The target is a GCN5-related N-acetyltransferase from Enterobacterales, or possibly one domain of it. The binder, a 125-residue nanobody, was modelled on a site combining the target's N-terminal region, including an exposed strand, with a later helix and the loop that follows it.

Target sequence: MTALTLADHLWQRDDFIISTERQRLDVDWIHYQLAERSYWAKGQPRAKTERAIAGSLPFGLYQQNQQIGFARLITDYTRFGWLCDVIIDENWRGHGLGSWLATCVRAHPELLTVHRWMLSTNDAHQLYQRLGWRVVQDPHKLMEFPLS

Starting nanobody: QVQLQESGGGLVQAGGSLRLSCAASGHTSSIEGVGWFRQAPGKEREFVGAINLKTGITSYADSVKDRFTISRDNAKNTVYLEMNNLKPEDTAVYYCAAVVVRPVGPGDYEPYYYWGQGTQVTVSS

Predicted starting complex, target first:
């Protein structure tokens, strides 16, 4: 099925579209959101944004051909998925679009074998908990390499 | 084991509609998703759309956006592809495929695909 061609996928709800098509991405908008408006990537150079997009599975959210949302998944398509850089345009928050975006990421047909899904958030716990995510139950099973 | 049978293909004029069926039999409770693919003569098989059977969420190739809809009837173990506003470039053999996620070790899984035999759709101008 999905292993025969590496096809792009499109989801629709009303006049909104989510798409994995890289040529549809508004990289100027994504970079602005990450470098100027995010708390986690403030000040990052454009080249870092582009490299991050290239190294992950990107999801753009659009309304009438205007990009108003973004997410990317760091994944090997088999075991692990790290959901990051989830952004909804500030004028479109509160419309359920972040929940829909996260749901489509989880429903992607090429990710059916991925059984370890993770993300980090400072302020969106309720959104993700309503979608079935939970705070890590046994943090002792996770190791990190401290760089400072 | 899963067996799939497509039906509903045929000849239709441009602008017309068809509904394809993908009937599943055998161990159908193990199916995680169903995809539709098509292959025109001399071309590679291309993705059309898919449904996640756990969530009901559908996704599509951009080329069929707004024209094709996938739905399902769980009681009949059947997935449908409703094709509207058909164009000559939609002419192809249409296949459905079911994916089953199989364990291959502790905490390790692989996808396994079952394919139907295909049904011809021909759109005349």
């Amino acid at each position: 099925m999905t292993a025969l061609t590496l096809a792009d996928h499109l989801w629709q709800r009303d006049d909104f579209i989510i798409s994995t098509e890289r040529q549809r991405l508004d990289v100027d908008w994504i970079h602005y959101q990450l470098a100027e408006r995010s708390y986690w990537a403030k000040g990052q150079p454009r080249a870092k944004t582009e490299r991050a997009i290239a190294g992950s599975l990107p999801f753009g959210l659009y309304q009438q051909n205007q990009q108003i949302g973004f997410a990317r998944l760091i994944t090997d398509y088999t075991r692990f998925g790290w959901l990051c850089d989830v952004i909804i345009d500030e004028n479109w928050r509160g419309h359920g679009l972040g929940s829909w975006l996260a749901t489509c990421v989880r429903a992607h047909p090429e990710l059916l074998t991925v059984h370890r899904w993770m993300l980090s958030t400072n302020d969106a716990h309720q959104l993700y908990q309503r979608l079935g995510w939970r705070v890590v139950q046994d943090p002792h099973k996770l190791m990190e390499f401290p760089l400072s | 084991q899963v067996q799939l049978q497509e039906s509903g293909g045929g000849l239709v004029q441009a602008g017309g509609s068809l509904r394809l069926s993908c009937a599943a039999s055998g161990h159908t409770s193990s199916i995680e998703g169903v995809g539709w693919f098509r292959q025109a003569p001399g071309k590679e098989r291309e993705f059309v759309g898919a449904i996640n059977l756990k969530t009901g969420i559908t996704s599509y190739a951009d080329s069929v956006k707004d024209r094709f809809t996938i739905s399902r009837d769980n009681a009949k173990n059947t997935v449908y592809l409703e094709m509207n506003n058909l164009k000559p470039e939609d002419t192809a053999v249409y296949y459905c495929a079911a994916v089953v996620v199989r364990p291959v070790g502790p905490g390790d899984y692989e996808p396994y695909y079952y394919w139907g035999q295909g049904t011809q759709v021909t759109v005349s101008s």

All structures and binding outcomes here were predicted by computer, and none was measured. Numbering runs sequentially along each chain rather than following an antibody scheme.

At the start, the binder's CDR2 and neighbouring framework lay along target H9 to Q12, with binder Y60 pairing backbone to backbone with target L10. CDR3 covered target L112, T113 and H115. Each variant was made from, and compared with, the best design up to that point, which I'll call the parent sequence. Mutations always refer to the binder.

The first variant combined G33L in CDR1 with T58F in CDR2. G33 had no steady contact with the target, and T58 only grazed target L10 and W11. The pair was expected to weaken the complex greatly, and the parent sequence stayed. No reliable binding pose emerged. Both mutations added considerable bulk, so crowding was a plausible cause, though either could have been responsible.

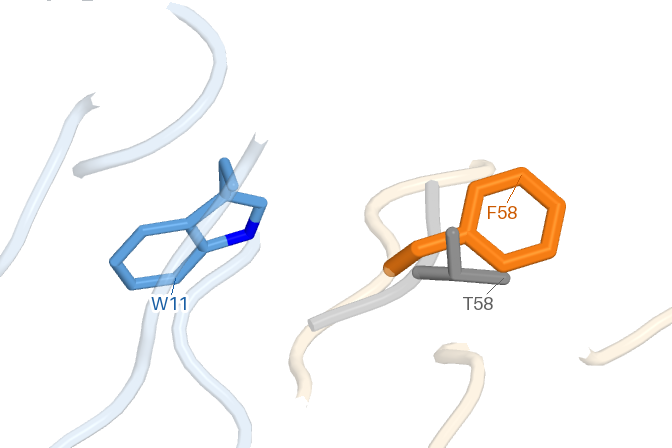
T58F overlaid on the parent's pose near target W11, with the old side chain gray, the new one orange and target residues blue. The close-ups each come from a single predicted structure, whose polar contacts are dashed; the text counts only contacts that most of the models share.

Next came E32K in CDR1 with G107D in CDR3. E32 brushed target L112, while G107 hydrogen-bonded through its backbone to target H115. Carrying both, the binder was predicted to bind better, and this became the parent sequence. The contacts stayed essentially the same, so they did not explain the gain. Aspartate may have suited the basic surroundings of target H115 and R116, or restrained a flexible loop, but its effect could not be separated from that of the lysine.

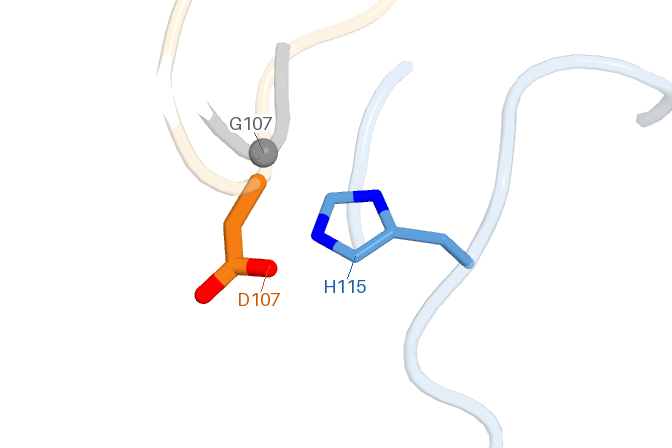
G107D beside target H115.

I57P altered a CDR2 residue that rested against target A107. The modelled interface was much less stable afterwards, and the mutation was dropped. Proline still reached target A107, and binder D108 gained contact with target R79, so no lost contact accounted for the result. Proline restricts the backbone and lacks an amide hydrogen, which may have strained CDR2.

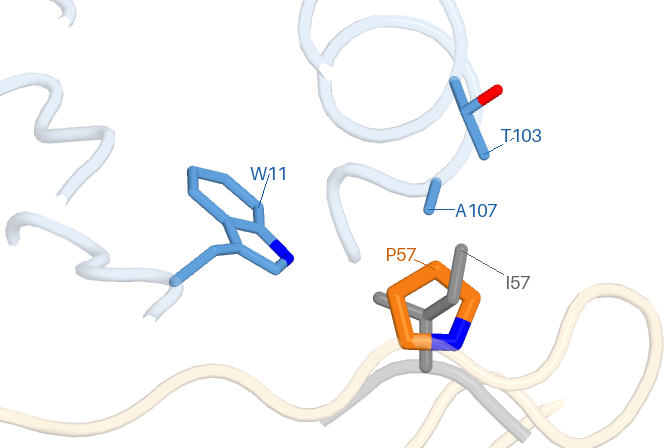
I57P with target W11, T103 and A107.

S59M replaced a small CDR2 side chain nestled against target H9 and W11. With this mutation, engagement with the target looked likely to be severely impaired, so serine stayed. The variant could not be placed with confidence. Since its neighbour Y60 held the binder backbone close to the target strand, there was probably little room for methionine.

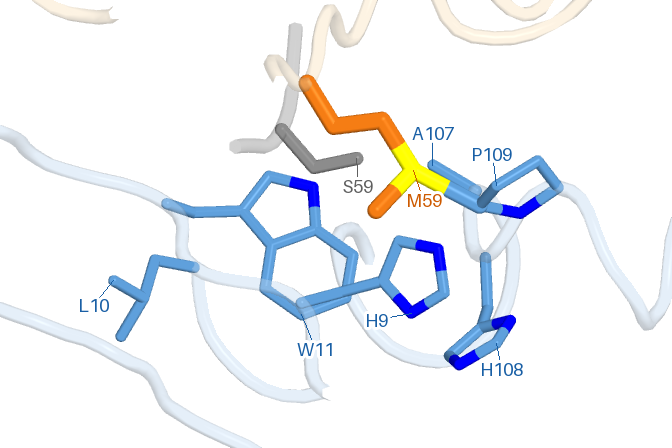
S59M among target H9, L10, W11, A107, H108 and P109.

P111Y changed a CDR3 proline that lay against target T113. Relative to the parent sequence, predicted binding deteriorated sharply, and it was discarded. No dependable pose was found. The proline may have shaped the loop as well as supplying a compact contact, and a large tyrosine would have struggled to do either.

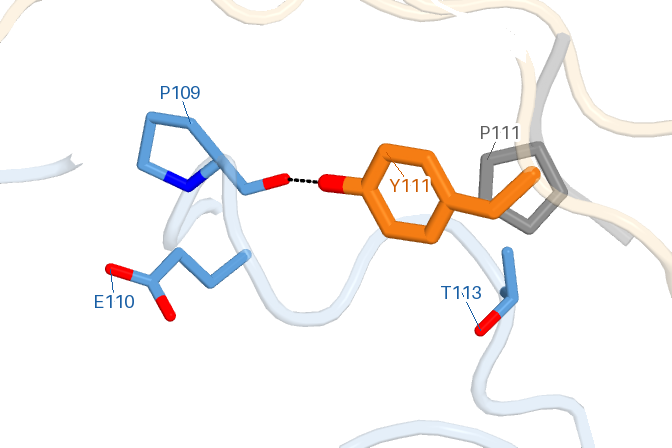
P111Y near target P109, E110 and T113.

Another CDR3 variant paired D108W with Y113W. D108 formed a salt bridge with target R79, and Y113 only skimmed target M1. In the prediction, this seemed to hurt binding badly, and neither was kept. The arrangement of the complex became uncertain. Losing the charge pair and accommodating two bulky rings were both possible costs.

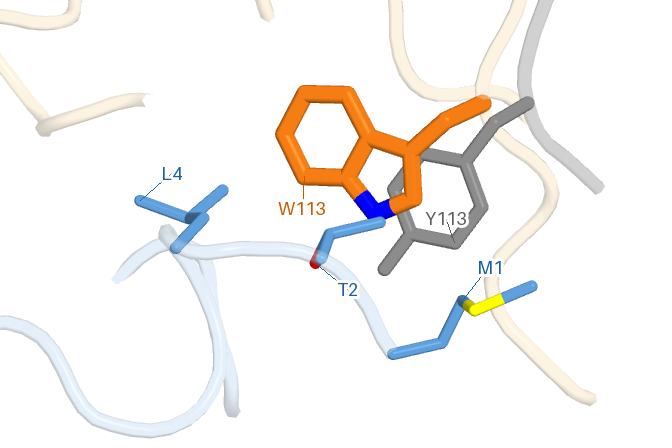
Y113W near target M1, T2 and L4.

T58L was then tried with V101L in CDR3. T58 was still marginal to target L10 and W11, whereas V101 sat against target L112 and T113. The pair was expected to weaken the complex substantially and was not carried forward. Both leucines kept the old contacts, but binder Y109 lost its contact with target H115. The longer side chain at 101 might have displaced CDR3, although the added size at 58 could also have mattered.

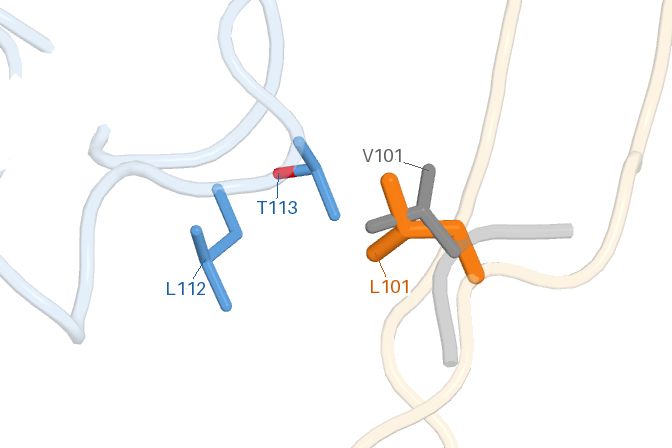
V101L beside target L112 and T113.

The following variant combined V99T in CDR3 with the reversion D107G. V99 touched target L112, and D107 made the backbone hydrogen bond to target H115. This binder was predicted to bind far worse, leaving the parent sequence in place. Both contacts survived. Threonine is shaped much like valine but puts a hydroxyl beside a greasy leucine, which may have been costly, as may removing the aspartate.

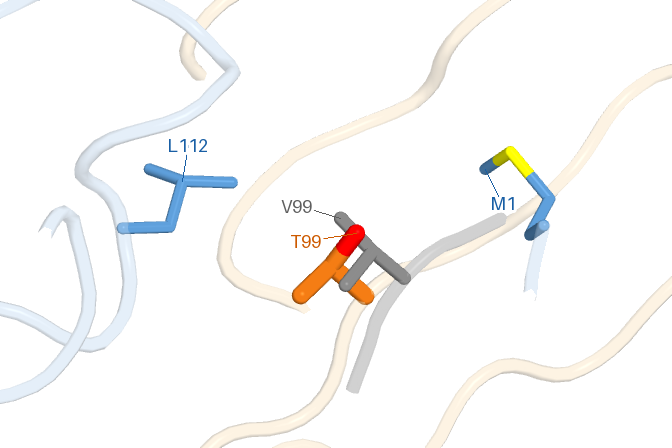
V99T with target M1 and L112.

G33A and T58A came together. At this stage G33 lightly touched target L112, and T58 remained at the edge of target L10 and W11. The resulting interface was computed to be more stable, making this the new parent sequence. A33 grazed target P109 as well as L112, and binder K32 settled against L112. A58 kept its faint contacts, while binder K65 lost touch with target Q12. Alanine may have steadied CDR1 at 33 or eased the fit at 58. Together with the earlier bulky substitutions, this suggested that both positions suited small residues.

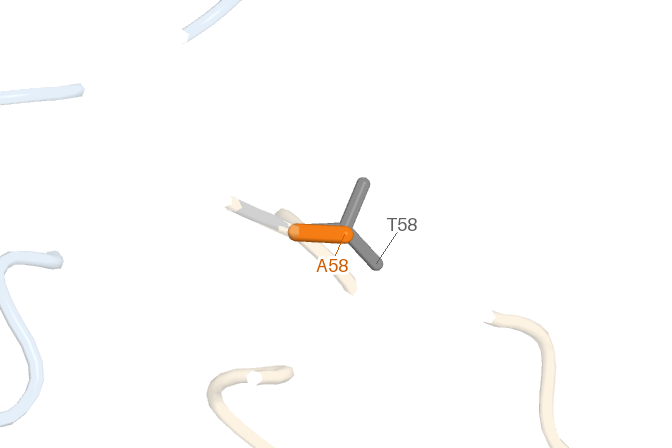
T58A, with no target residue close enough to be drawn.

D108W was next paired with Y109N in CDR3. D108 held its salt bridge to target R79, and Y109 lay across target T113 and H115. Engagement was predicted to be impaired, so both were left behind. W108 still touched target R79 but could not pair charges with it, and N109 reached only target T113. Either the missing salt bridge or the missing ring against the histidine could have explained the decline.

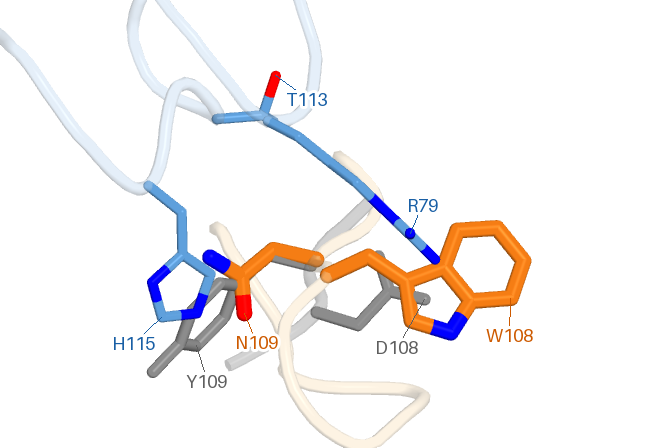
Y109N and D108W with target R79, T113 and H115.

I57W put a large aromatic where isoleucine met target A107. Computed binding deteriorated, and isoleucine was retained. The tryptophan contacted target R13 and W100 instead of A107. Binder K65 regained target Q12, while binder K54 came near the like-charged target R106. The ring was probably too large for the original niche, and its new contacts apparently did not compensate.

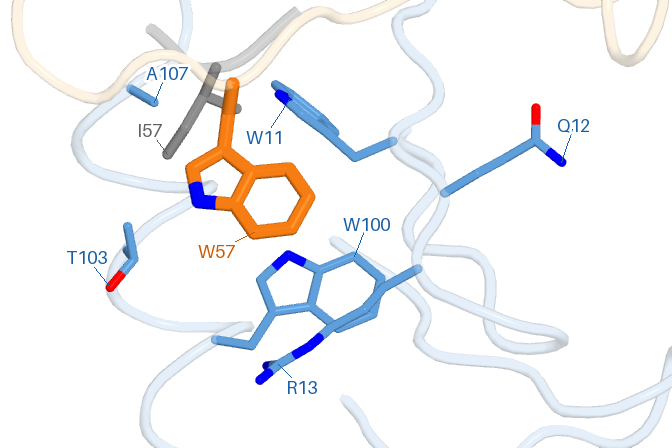
I57W among target W11, Q12, R13, W100, T103 and A107.

S59M was also tried alongside Y109L. In this parent sequence, S59 hydrogen-bonded to target H9 and fitted against H9 and W11, while Y109 covered target T113 and H115. The combination seemed very harmful to modelled binding and was set aside. It gave no trustworthy pose. S59M had already caused a large predicted loss alone, so little could be learned about leucine at 109.

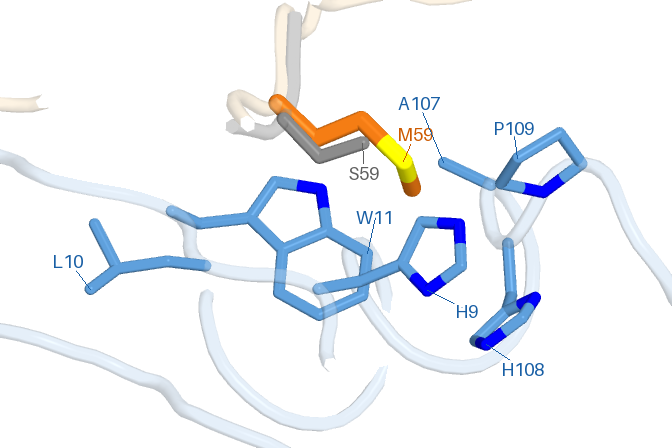
S59M surrounded by target H9, L10, W11, A107, H108 and P109.

Y109D with Y113Q replaced two CDR3 tyrosines. Y109 leaned on target T113 and H115, whereas Y113 had no consistent target contact here. These mutations were expected to weaken the complex greatly, and both tyrosines stayed. The binder's position was left unresolved. Losing the broad ring at 109 was a reasonable suspect, though Y113 might have supported the loop without touching the target.

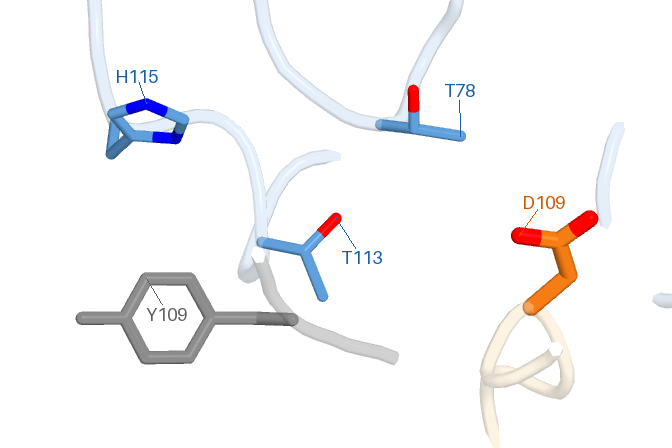
Y109D overlaid on the parent's pose near target T78, T113 and H115.

K32W was combined with I57V. K32 now lay against target L112, and I57 against target A107. With both, the binder was predicted to bind much worse, so the parent sequence was unchanged. No convincing pose was obtained. Tryptophan could have crowded CDR1, or the shorter valine could have left a gap at the target helix.

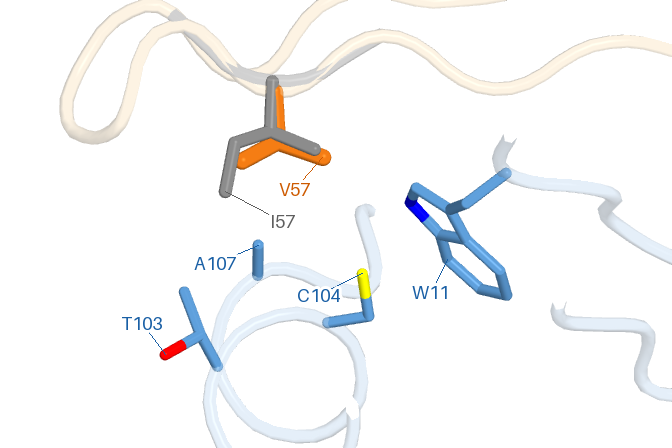
I57V overlaid on the parent's pose among target W11, T103, C104 and A107.

A58Y was tested with D107G. A58 scarcely reached target L10 and W11, while D107 both rested against target H115 and hydrogen-bonded to it through the backbone. The predicted interface was less stable, and the variant was not adopted. Y58 made no firmer contact despite its size, and G107 kept only a faint touch on target H115, although binder Y113 picked up target M1. This fitted a useful role for D107 without isolating it.

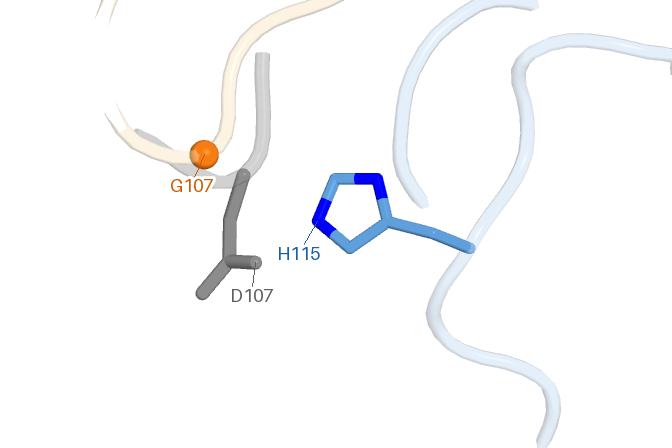
D107G beside target H115.

T55F changed a CDR2 threonine that only just reached target A107. Engagement was predicted to be enhanced, and the variant became the parent sequence. F55 lay against target T103, R106 and A107, and binder I57 added contacts with target W11 and C104. The ring probably covered exposed helix surface, including the hydrocarbon part of the arginine, and helped seat I57. That apparently outweighed bringing binder K54 near the positive charge of target R106.

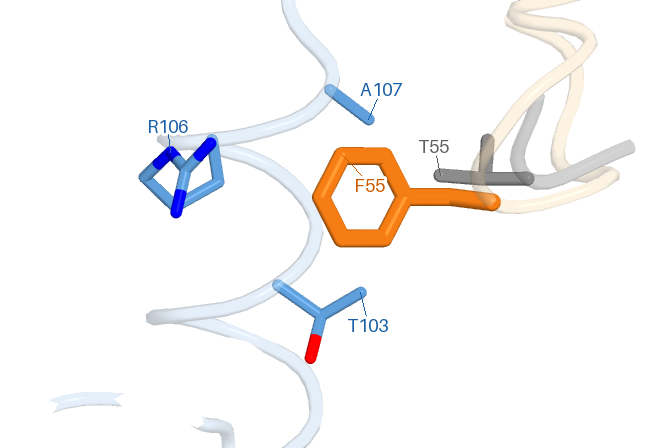
T55F with target T103, R106 and A107.

The best design overall carried E32K, G33A, T55F, T58A and G107D. It was predicted to bind far better than the starting nanobody, with a confidently modelled interface in which binder D107 also formed a salt bridge with target R116.

Final sequence: QVQLQESGGGLVQAGGSLRLSCAASGHTSSIKAVGWFRQAPGKEREFVGAINLKFGIASYADSVKDRFTISRDNAKNTVYLEMNNLKPEDTAVYYCAAVVVRPVGPDDYEPYYYWGQGTQVTVSS

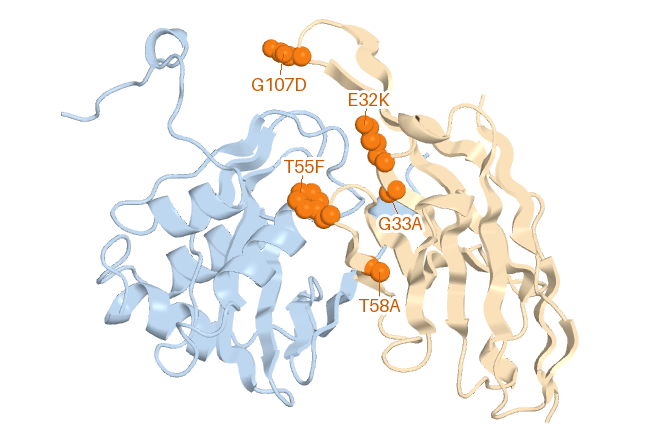
The final complex, with the target pale blue, the binder pale orange and side chains that differ from the start as orange spheres.

For this target, the predictions favored hydrophobic coverage of the helix from T103 to A107, using an aromatic at binder position 55 and isoleucine at 57. Along the target strand, they favored a small hydrogen-bonding serine at binder 59, next to the Y60 backbone pairing. The binder framework supplied further contacts that were never varied, including F47 against target H9 and D62 paired with target R24.

Around target L112, T113 and H115, the predictions favored compact nonpolar residues at binder 99, 101 and 111, with tyrosine at 109. Aspartates at binder 107 and 108 complemented target R116 and R79. Apart from P111, these CDR3 preferences rested on paired mutations and were less certain, as was the preference for K32 and small residues at 33 and 58.

The clearest things to avoid were proline or tryptophan at binder 57, methionine at 59 and tyrosine at 111. Large side chains were predicted to help only at 55, where there appeared to be open target surface to cover.